Engineer: A tyrosine on a helix, with an arginine one turn away, marks this site on the target, a YCII-related domain-containing protein from Actinomycetes.

The target sequence: MEYVVFYATDPTTAARIPEIYPRHREYLDAFAAEGGLLGIGPFDDPASNGSMAVFSSRERAEQFIARDPFVLEGIAHPSDIREWDALNYR

The starting minibinder, 90 residues long: NKHSGLIVVIIEIKNLKHKFFQKAIYKLSELLEKKTPSAEDQLLARLILSSAKLYFREEAGVNDIEVDGDLIYFYFKKKKDATMAKLKYG

Predicted complex (target, then binder):
Amino acid sequence: MEYVVFYATDPTTAARIPEIYPRHREYLDAFAAEGGLLGIGPFDDPASNGSMAVFSSRERAEQFIARDPFVLEGIAHPSDIREWDALNYR
Amino acid sequence: NKHSGLIVVIIEIKNLKHKFFQKAIYKLSELLEKKTPSAEDQLLARLILSSAKLYFREEAGVNDIEVDGDLIYFYFKKKKDATMAKLKYG
Repeated sequence: MEYVVFYATDPTTAARIPEIYPRHREYLDAFAAEGGLLGIGPFDDPASNGSMAVFSSRERAEQFIARDPFVLEGIAHPSDIREWDALNYR
Repeated sequence: NKHSGLIVVIIEIKNLKHKFFQKAIYKLSELLEKKTPSAEDQLLARLILSSAKLYFREEAGVNDIEVDGDLIYFYFKKKKDATMAKLKYG
């Protein structure tokens, strides 16, 4: 069971992405090193289509969202956490 | 041909008159000039470009953007929007 969060990009604050991105990346790397972040990245045309992240547990998803600099600065707006029971053909 | 039928307006980045996007587009230009961009460089460039496309579409009717050096290429579907951009940023 995976836990999926979709993010919408806020067009009013997106110009600050280059300023905030180093903090966001440092946070990602630190969080991932402790486990539970399975993947994260933007869709094609991320200002329009957003991004998503996949977690191994609901608790880890909640912890990630709570302190993500992109969420705190209002650049990215998380969805509710969705359960994803996927078949893996790889 | 992705720009077929579009009207181009070429603008100097310094003339954008937007504090955050002027800085963001300079950063984008820097990232695009790297000979060996990292995966992070490519991601950040995509985020900036996507955000700029959304903002200027909503603000000025821009259909697509390209950046080269200190220049921004705005592509328009409508002549009236291209004319207004020349007046505003020219």

Analyst: The structures and binding effects, however plausible, are computed rather than measured. Binder helix 2 runs past that tyrosine, target Y21, while helix 1 lies against target A15, R16 and P18. Each mutant is compared with the parent sequence, the best design so far.

Engineer: For binding, is the F21W mutant an upgrade or a downgrade?

Analyst: A predicted upgrade, and it is kept. On helix 1, phenylalanine touches target A15, whereas tryptophan also covers A14. The larger ring probably buries more of this small nonpolar patch.

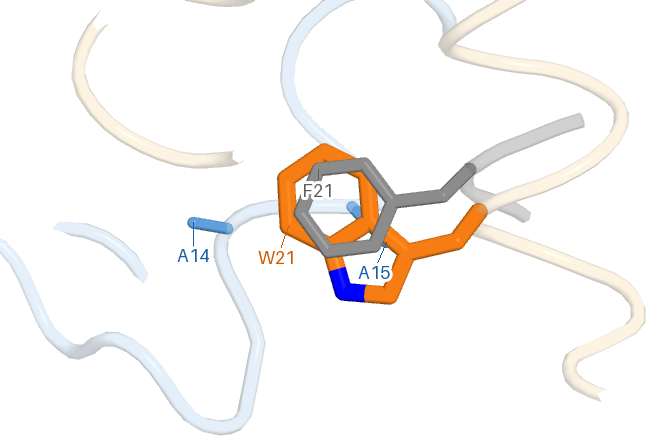
F21W beside target A14 and A15, with the old side chain gray, the new one orange and target residues blue. The close-ups each come from a single predicted structure, whose polar contacts are dashed; the text counts only contacts that most of the models share.

Engineer: Would L44V with L47F make the binder better?

Analyst: Probably not; it looks far worse in the prediction. In the parent sequence, both helix 2 leucines meet target Y21, and binder L47 also contacts target I17, P42 and P46. The mutant has no reliable placement. Altered shapes may spoil a close fit, but neither change can be blamed alone.

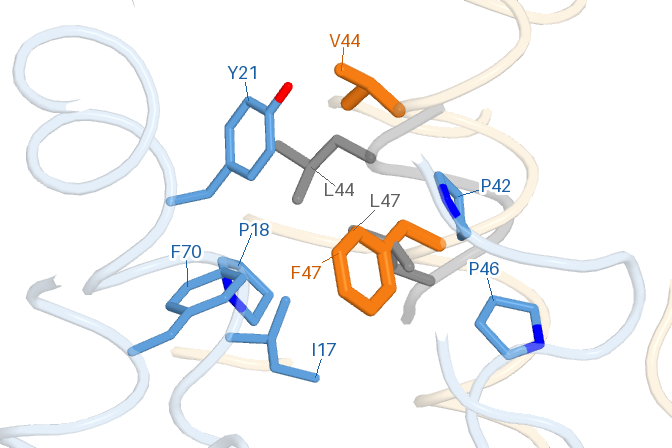
L44V and L47F near target I17, Y21, P42 and P46.

Engineer: Tell me if S51A compromises binding.

Analyst: It doesn't; it strengthens predicted binding and joins the parent sequence. Either helix 2 side chain only grazes target A14, I17 and A47. Alanine may suit these nonpolar surroundings better than a hydroxyl does, and it generally favors helices.

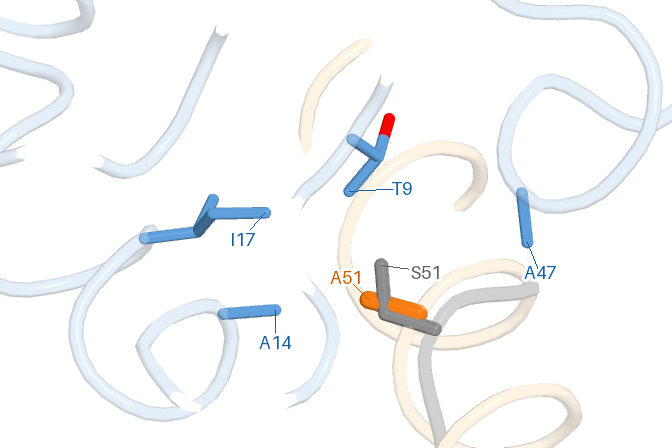
S51A among target T9, A14, I17 and A47.

Engineer: In what direction, if any, would E40D move binding?

Analyst: Upward, by prediction, so it carries forward. The helix 2 glutamate pairs with target R25 in the starting design, but in the parent sequence it only rests against target Y21. Aspartate contacts both, with a hydrogen bond to Y21 and a salt bridge to R25. The shorter side chain seems to position its charge better.

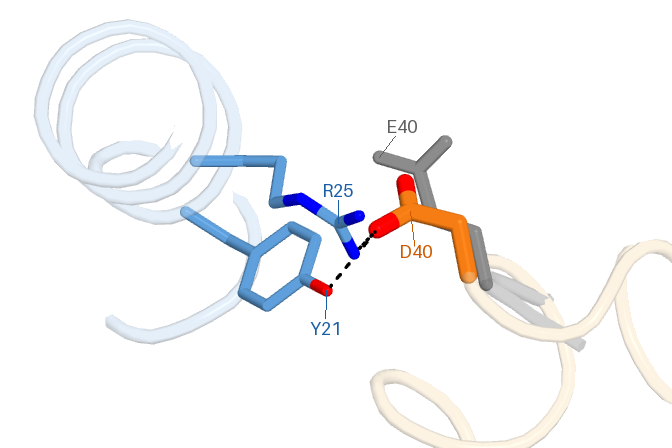
E40D with target Y21 and R25.

Engineer: Is the W21K mutant an upgrade or a downgrade?

Analyst: A large predicted downgrade. Lysine still reaches target A15 but loses A14. A flexible, charged chain is probably a poor substitute for a broad ring over these methyl groups.

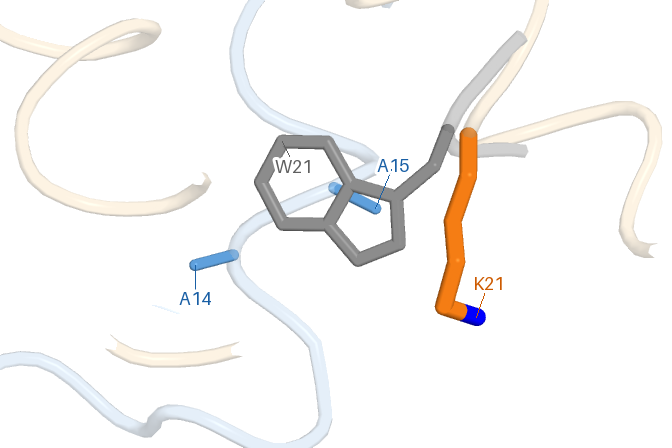
W21K beside target A14 and A15.

Engineer: Would R46I make the binder better?

Analyst: Probably not; computed binding looks unchanged, so arginine stays. From helix 2 it skims target P42, F43, D44 and P46. Isoleucine settles against P46, but binder L47 loses target P42, perhaps an even trade.

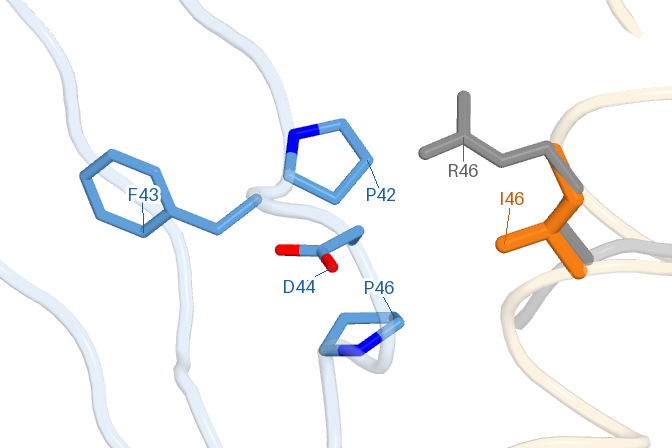
R46I near target P42, F43, D44 and P46.

Engineer: Tell me if S50Q compromises binding.

Analyst: Yes, predicted binding is severely compromised. This helix 2 serine hydrogen-bonds to target D45 and the backbone of target A47. Glutamine gives up those bonds for one to the backbone of target F43, and binder L47 loses target I17 and P46. The longer side chain apparently disturbs the neighboring fit.

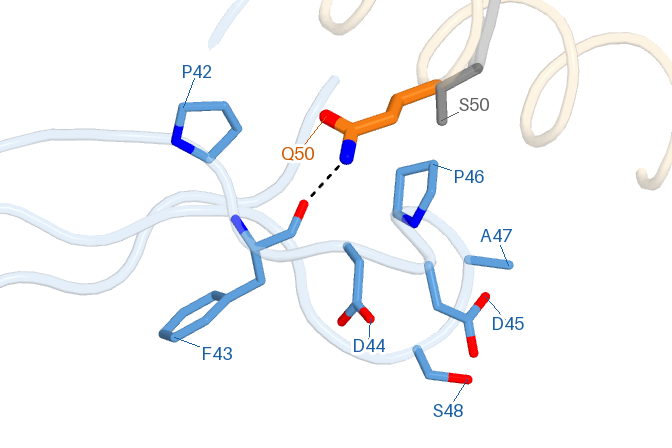
S50Q with target F43, D45, P46 and A47.

Engineer: In what direction, if any, would R46A with L47G move binding?

Analyst: Steeply downward, by prediction, with no dependable bound structure. Glycine removes the leucine that spans target I17, Y21, P42 and P46, and can loosen a helix. That plausibly matters more than losing arginine's light contacts, though the effects aren't separated.

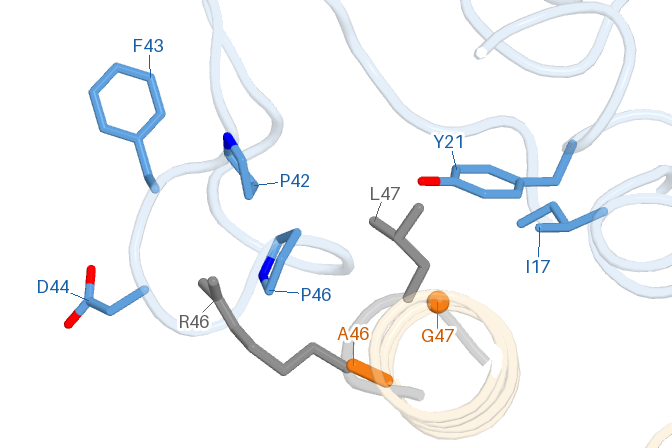
R46A and L47G near target I17, Y21, P42 and P46.

Engineer: Is L44A with S50T an upgrade or a downgrade?

Analyst: A large predicted downgrade, leaving the binder's position uncertain. Alanine shortens the side chain facing target Y21, while threonine's extra methyl may crowd the hydrogen bonds to target D45 and A47. Either or both could be responsible.

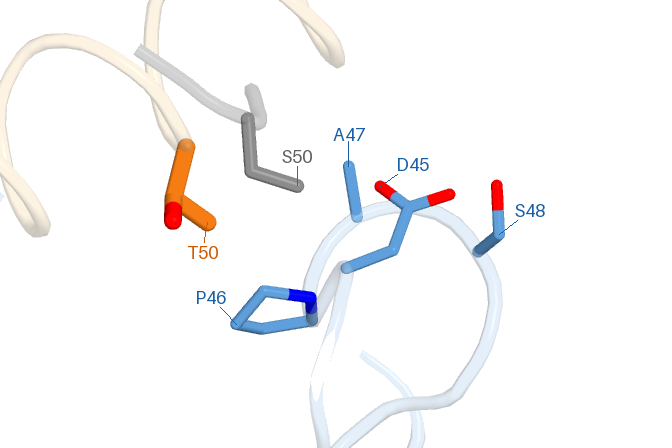
S50T beside target D45, P46, A47 and S48.

Engineer: Would E59Q make the binder better?

Analyst: Probably not; modelled binding looks about the same, and glutamate stays. Neither side chain at this helix 2 position keeps in touch with the target, which may be why removing the charge matters little.

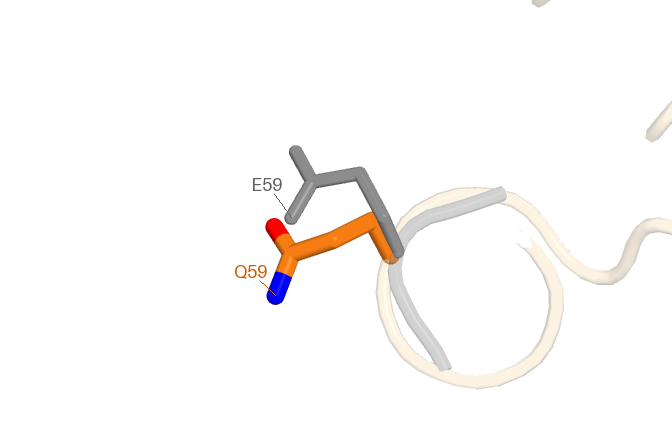
E59Q on the binder, with no target residue close enough to show.

Engineer: Tell me if F20L with L43I compromises binding.

Analyst: It doesn't; the pair strengthens computed binding, and both are kept. On helix 1, leucine only brushes target A15 and R16, where phenylalanine lies closely. On helix 2, isoleucine retains target Y21 but loses P42. Binder L54 also regains contact with target P11. These contacts don't clearly explain the gain or single out either change.

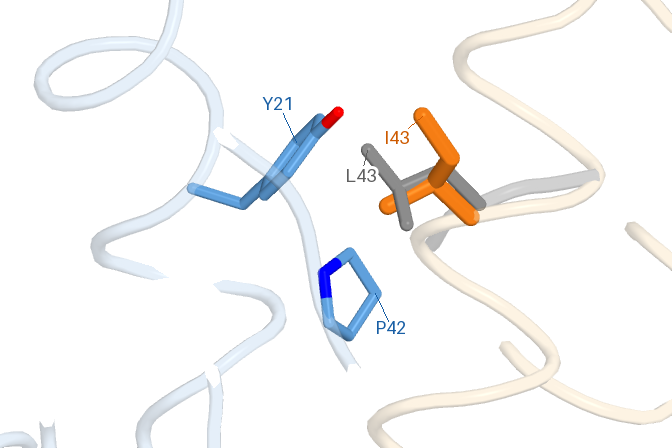
L43I with target Y21 and P42.

Engineer: In what direction, if any, would I48L move binding?

Analyst: No direction; predicted binding stays put, and isoleucine remains. Both isomers reach target P18 from helix 2 and seem to cover it comparably, although binder A24 loses its contact with that proline.

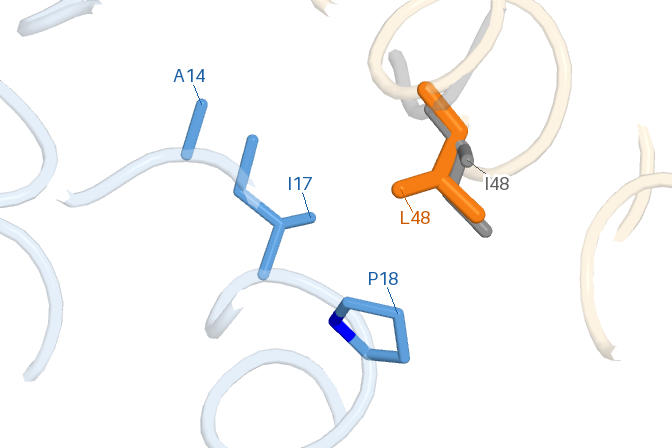
I48L near target A14, I17 and P18.

Engineer: Is L20E with E58I an upgrade or a downgrade?

Analyst: A predicted upgrade, and both enter the parent sequence. Binder position 20 still grazes target A15 but no longer R16. At 58, on helix 2, a glutamate with no lasting contact becomes an isoleucine lying against target P11. That nonpolar contact could explain the gain, but neither change is assessed alone.

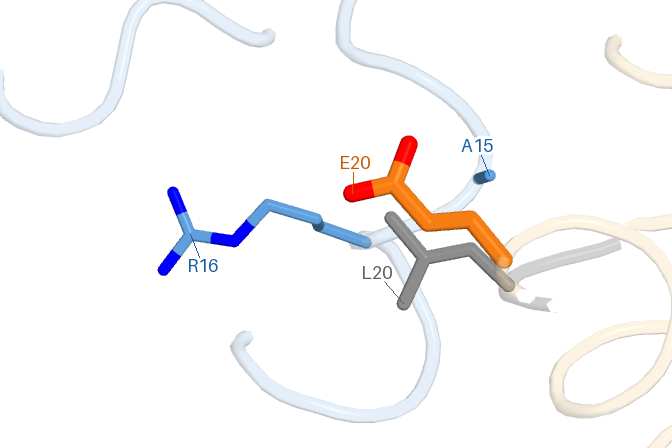
L20E beside target A15 and R16.

Engineer: Would W21A make the binder better?

Analyst: Probably not; predicted binding looks far worse. Alanine loses the ring's hold on target A14 and A15, and binder A24, K27 and L54 shed contacts too. Tryptophan may therefore help seat the wider interface.

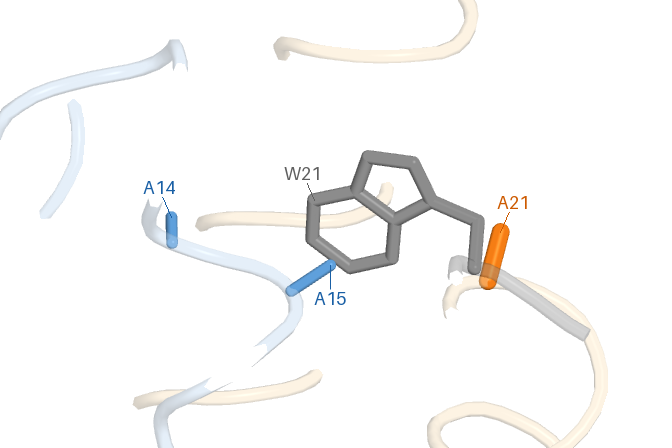
W21A beside target A14 and A15.

Engineer: Tell me if I65V compromises binding.

Analyst: No, computed binding is intact but no better, so isoleucine stays. The position is on strand 2, where neither residue consistently meets the target, so trimming it presumably leaves the interface alone.

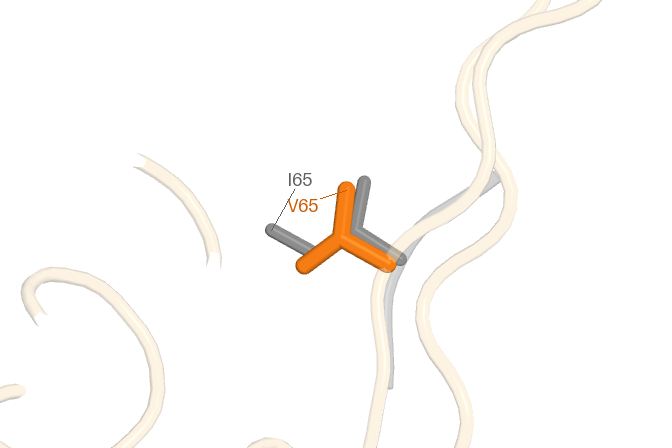
I65V on the binder, with no target residue close enough to show.

Engineer: In what direction, if any, would I58Y move binding?

Analyst: Downward, by prediction. Tyrosine fails to maintain isoleucine's contact with target P11, suggesting that a compact aliphatic group fits this loop proline better than a long aromatic one.

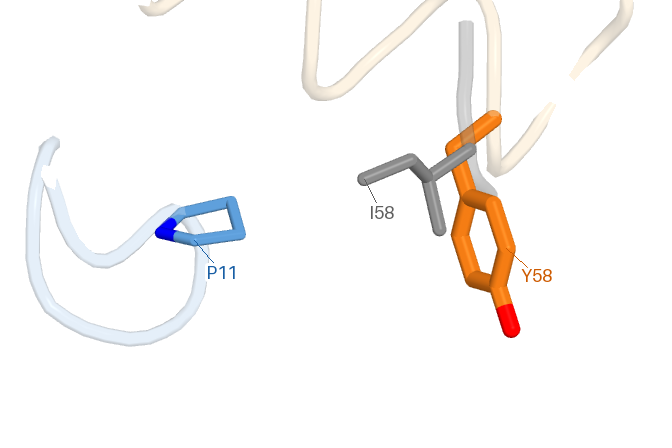
I58Y near target P11.

Engineer: Is S50A with L54N an upgrade or a downgrade?

Analyst: A large predicted downgrade. Alanine still touches target P46 but lacks the hydroxyl that bonds to target D45 and A47. One turn along helix 2, polar asparagine keeps leucine's contact with target A47 but loses P11. Both losses may contribute.

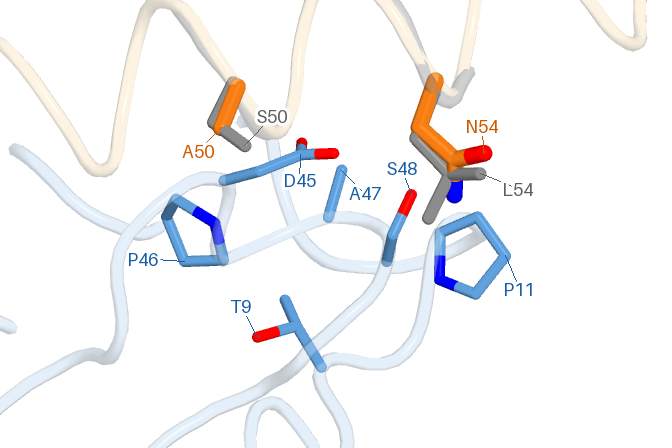
S50A and L54N with target P11, D45, P46 and A47.

Engineer: Which design comes out best overall?

Analyst: The one carrying F20E, F21W, E40D, L43I, S51A and E58I. It is predicted to bind far better than the start, with a confidently modelled interface.

Its sequence: NKHSGLIVVIIEIKNLKHKEWQKAIYKLSELLEKKTPSADDQILARLILSAAKLYFRIEAGVNDIEVDGDLIYFYFKKKKDATMAKLKYG

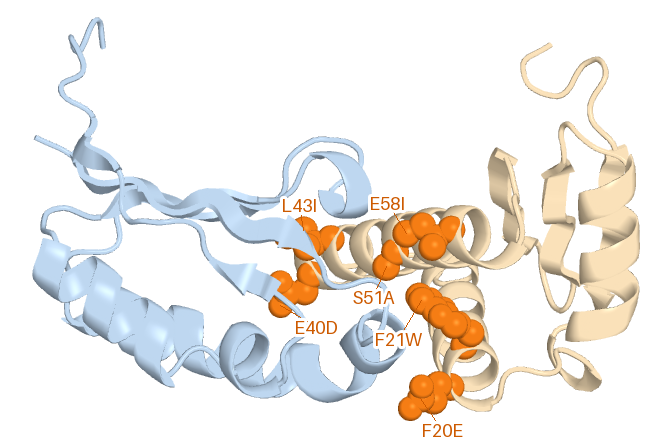
The final complex, with the target pale blue, the binder pale orange and side chains that differ from the start as orange spheres.

Engineer: What does this target want from a binder?

Analyst: The predictions favor closely fitted nonpolar side chains alongside short polar ones. On helix 1, that means a broad ring, W21, over target A14 and A15. On helix 2, aliphatic I43, L44 and L47 gather around target Y21, binder I48 covers target P18, and binder L54 and I58 meet target P11, with a small alanine preferred at 51. Binder D40 supplies a short acid for target Y21 and R25, and binder S50 a small hydroxyl for target D45 and the A47 backbone.

They disfavor lysine or alanine at binder position 21, glutamine at 50 and tyrosine at 58. Every mutant replacing binder L44, L47 or L54 also fares far worse, so those leucines look worth keeping, though that evidence comes only from paired changes.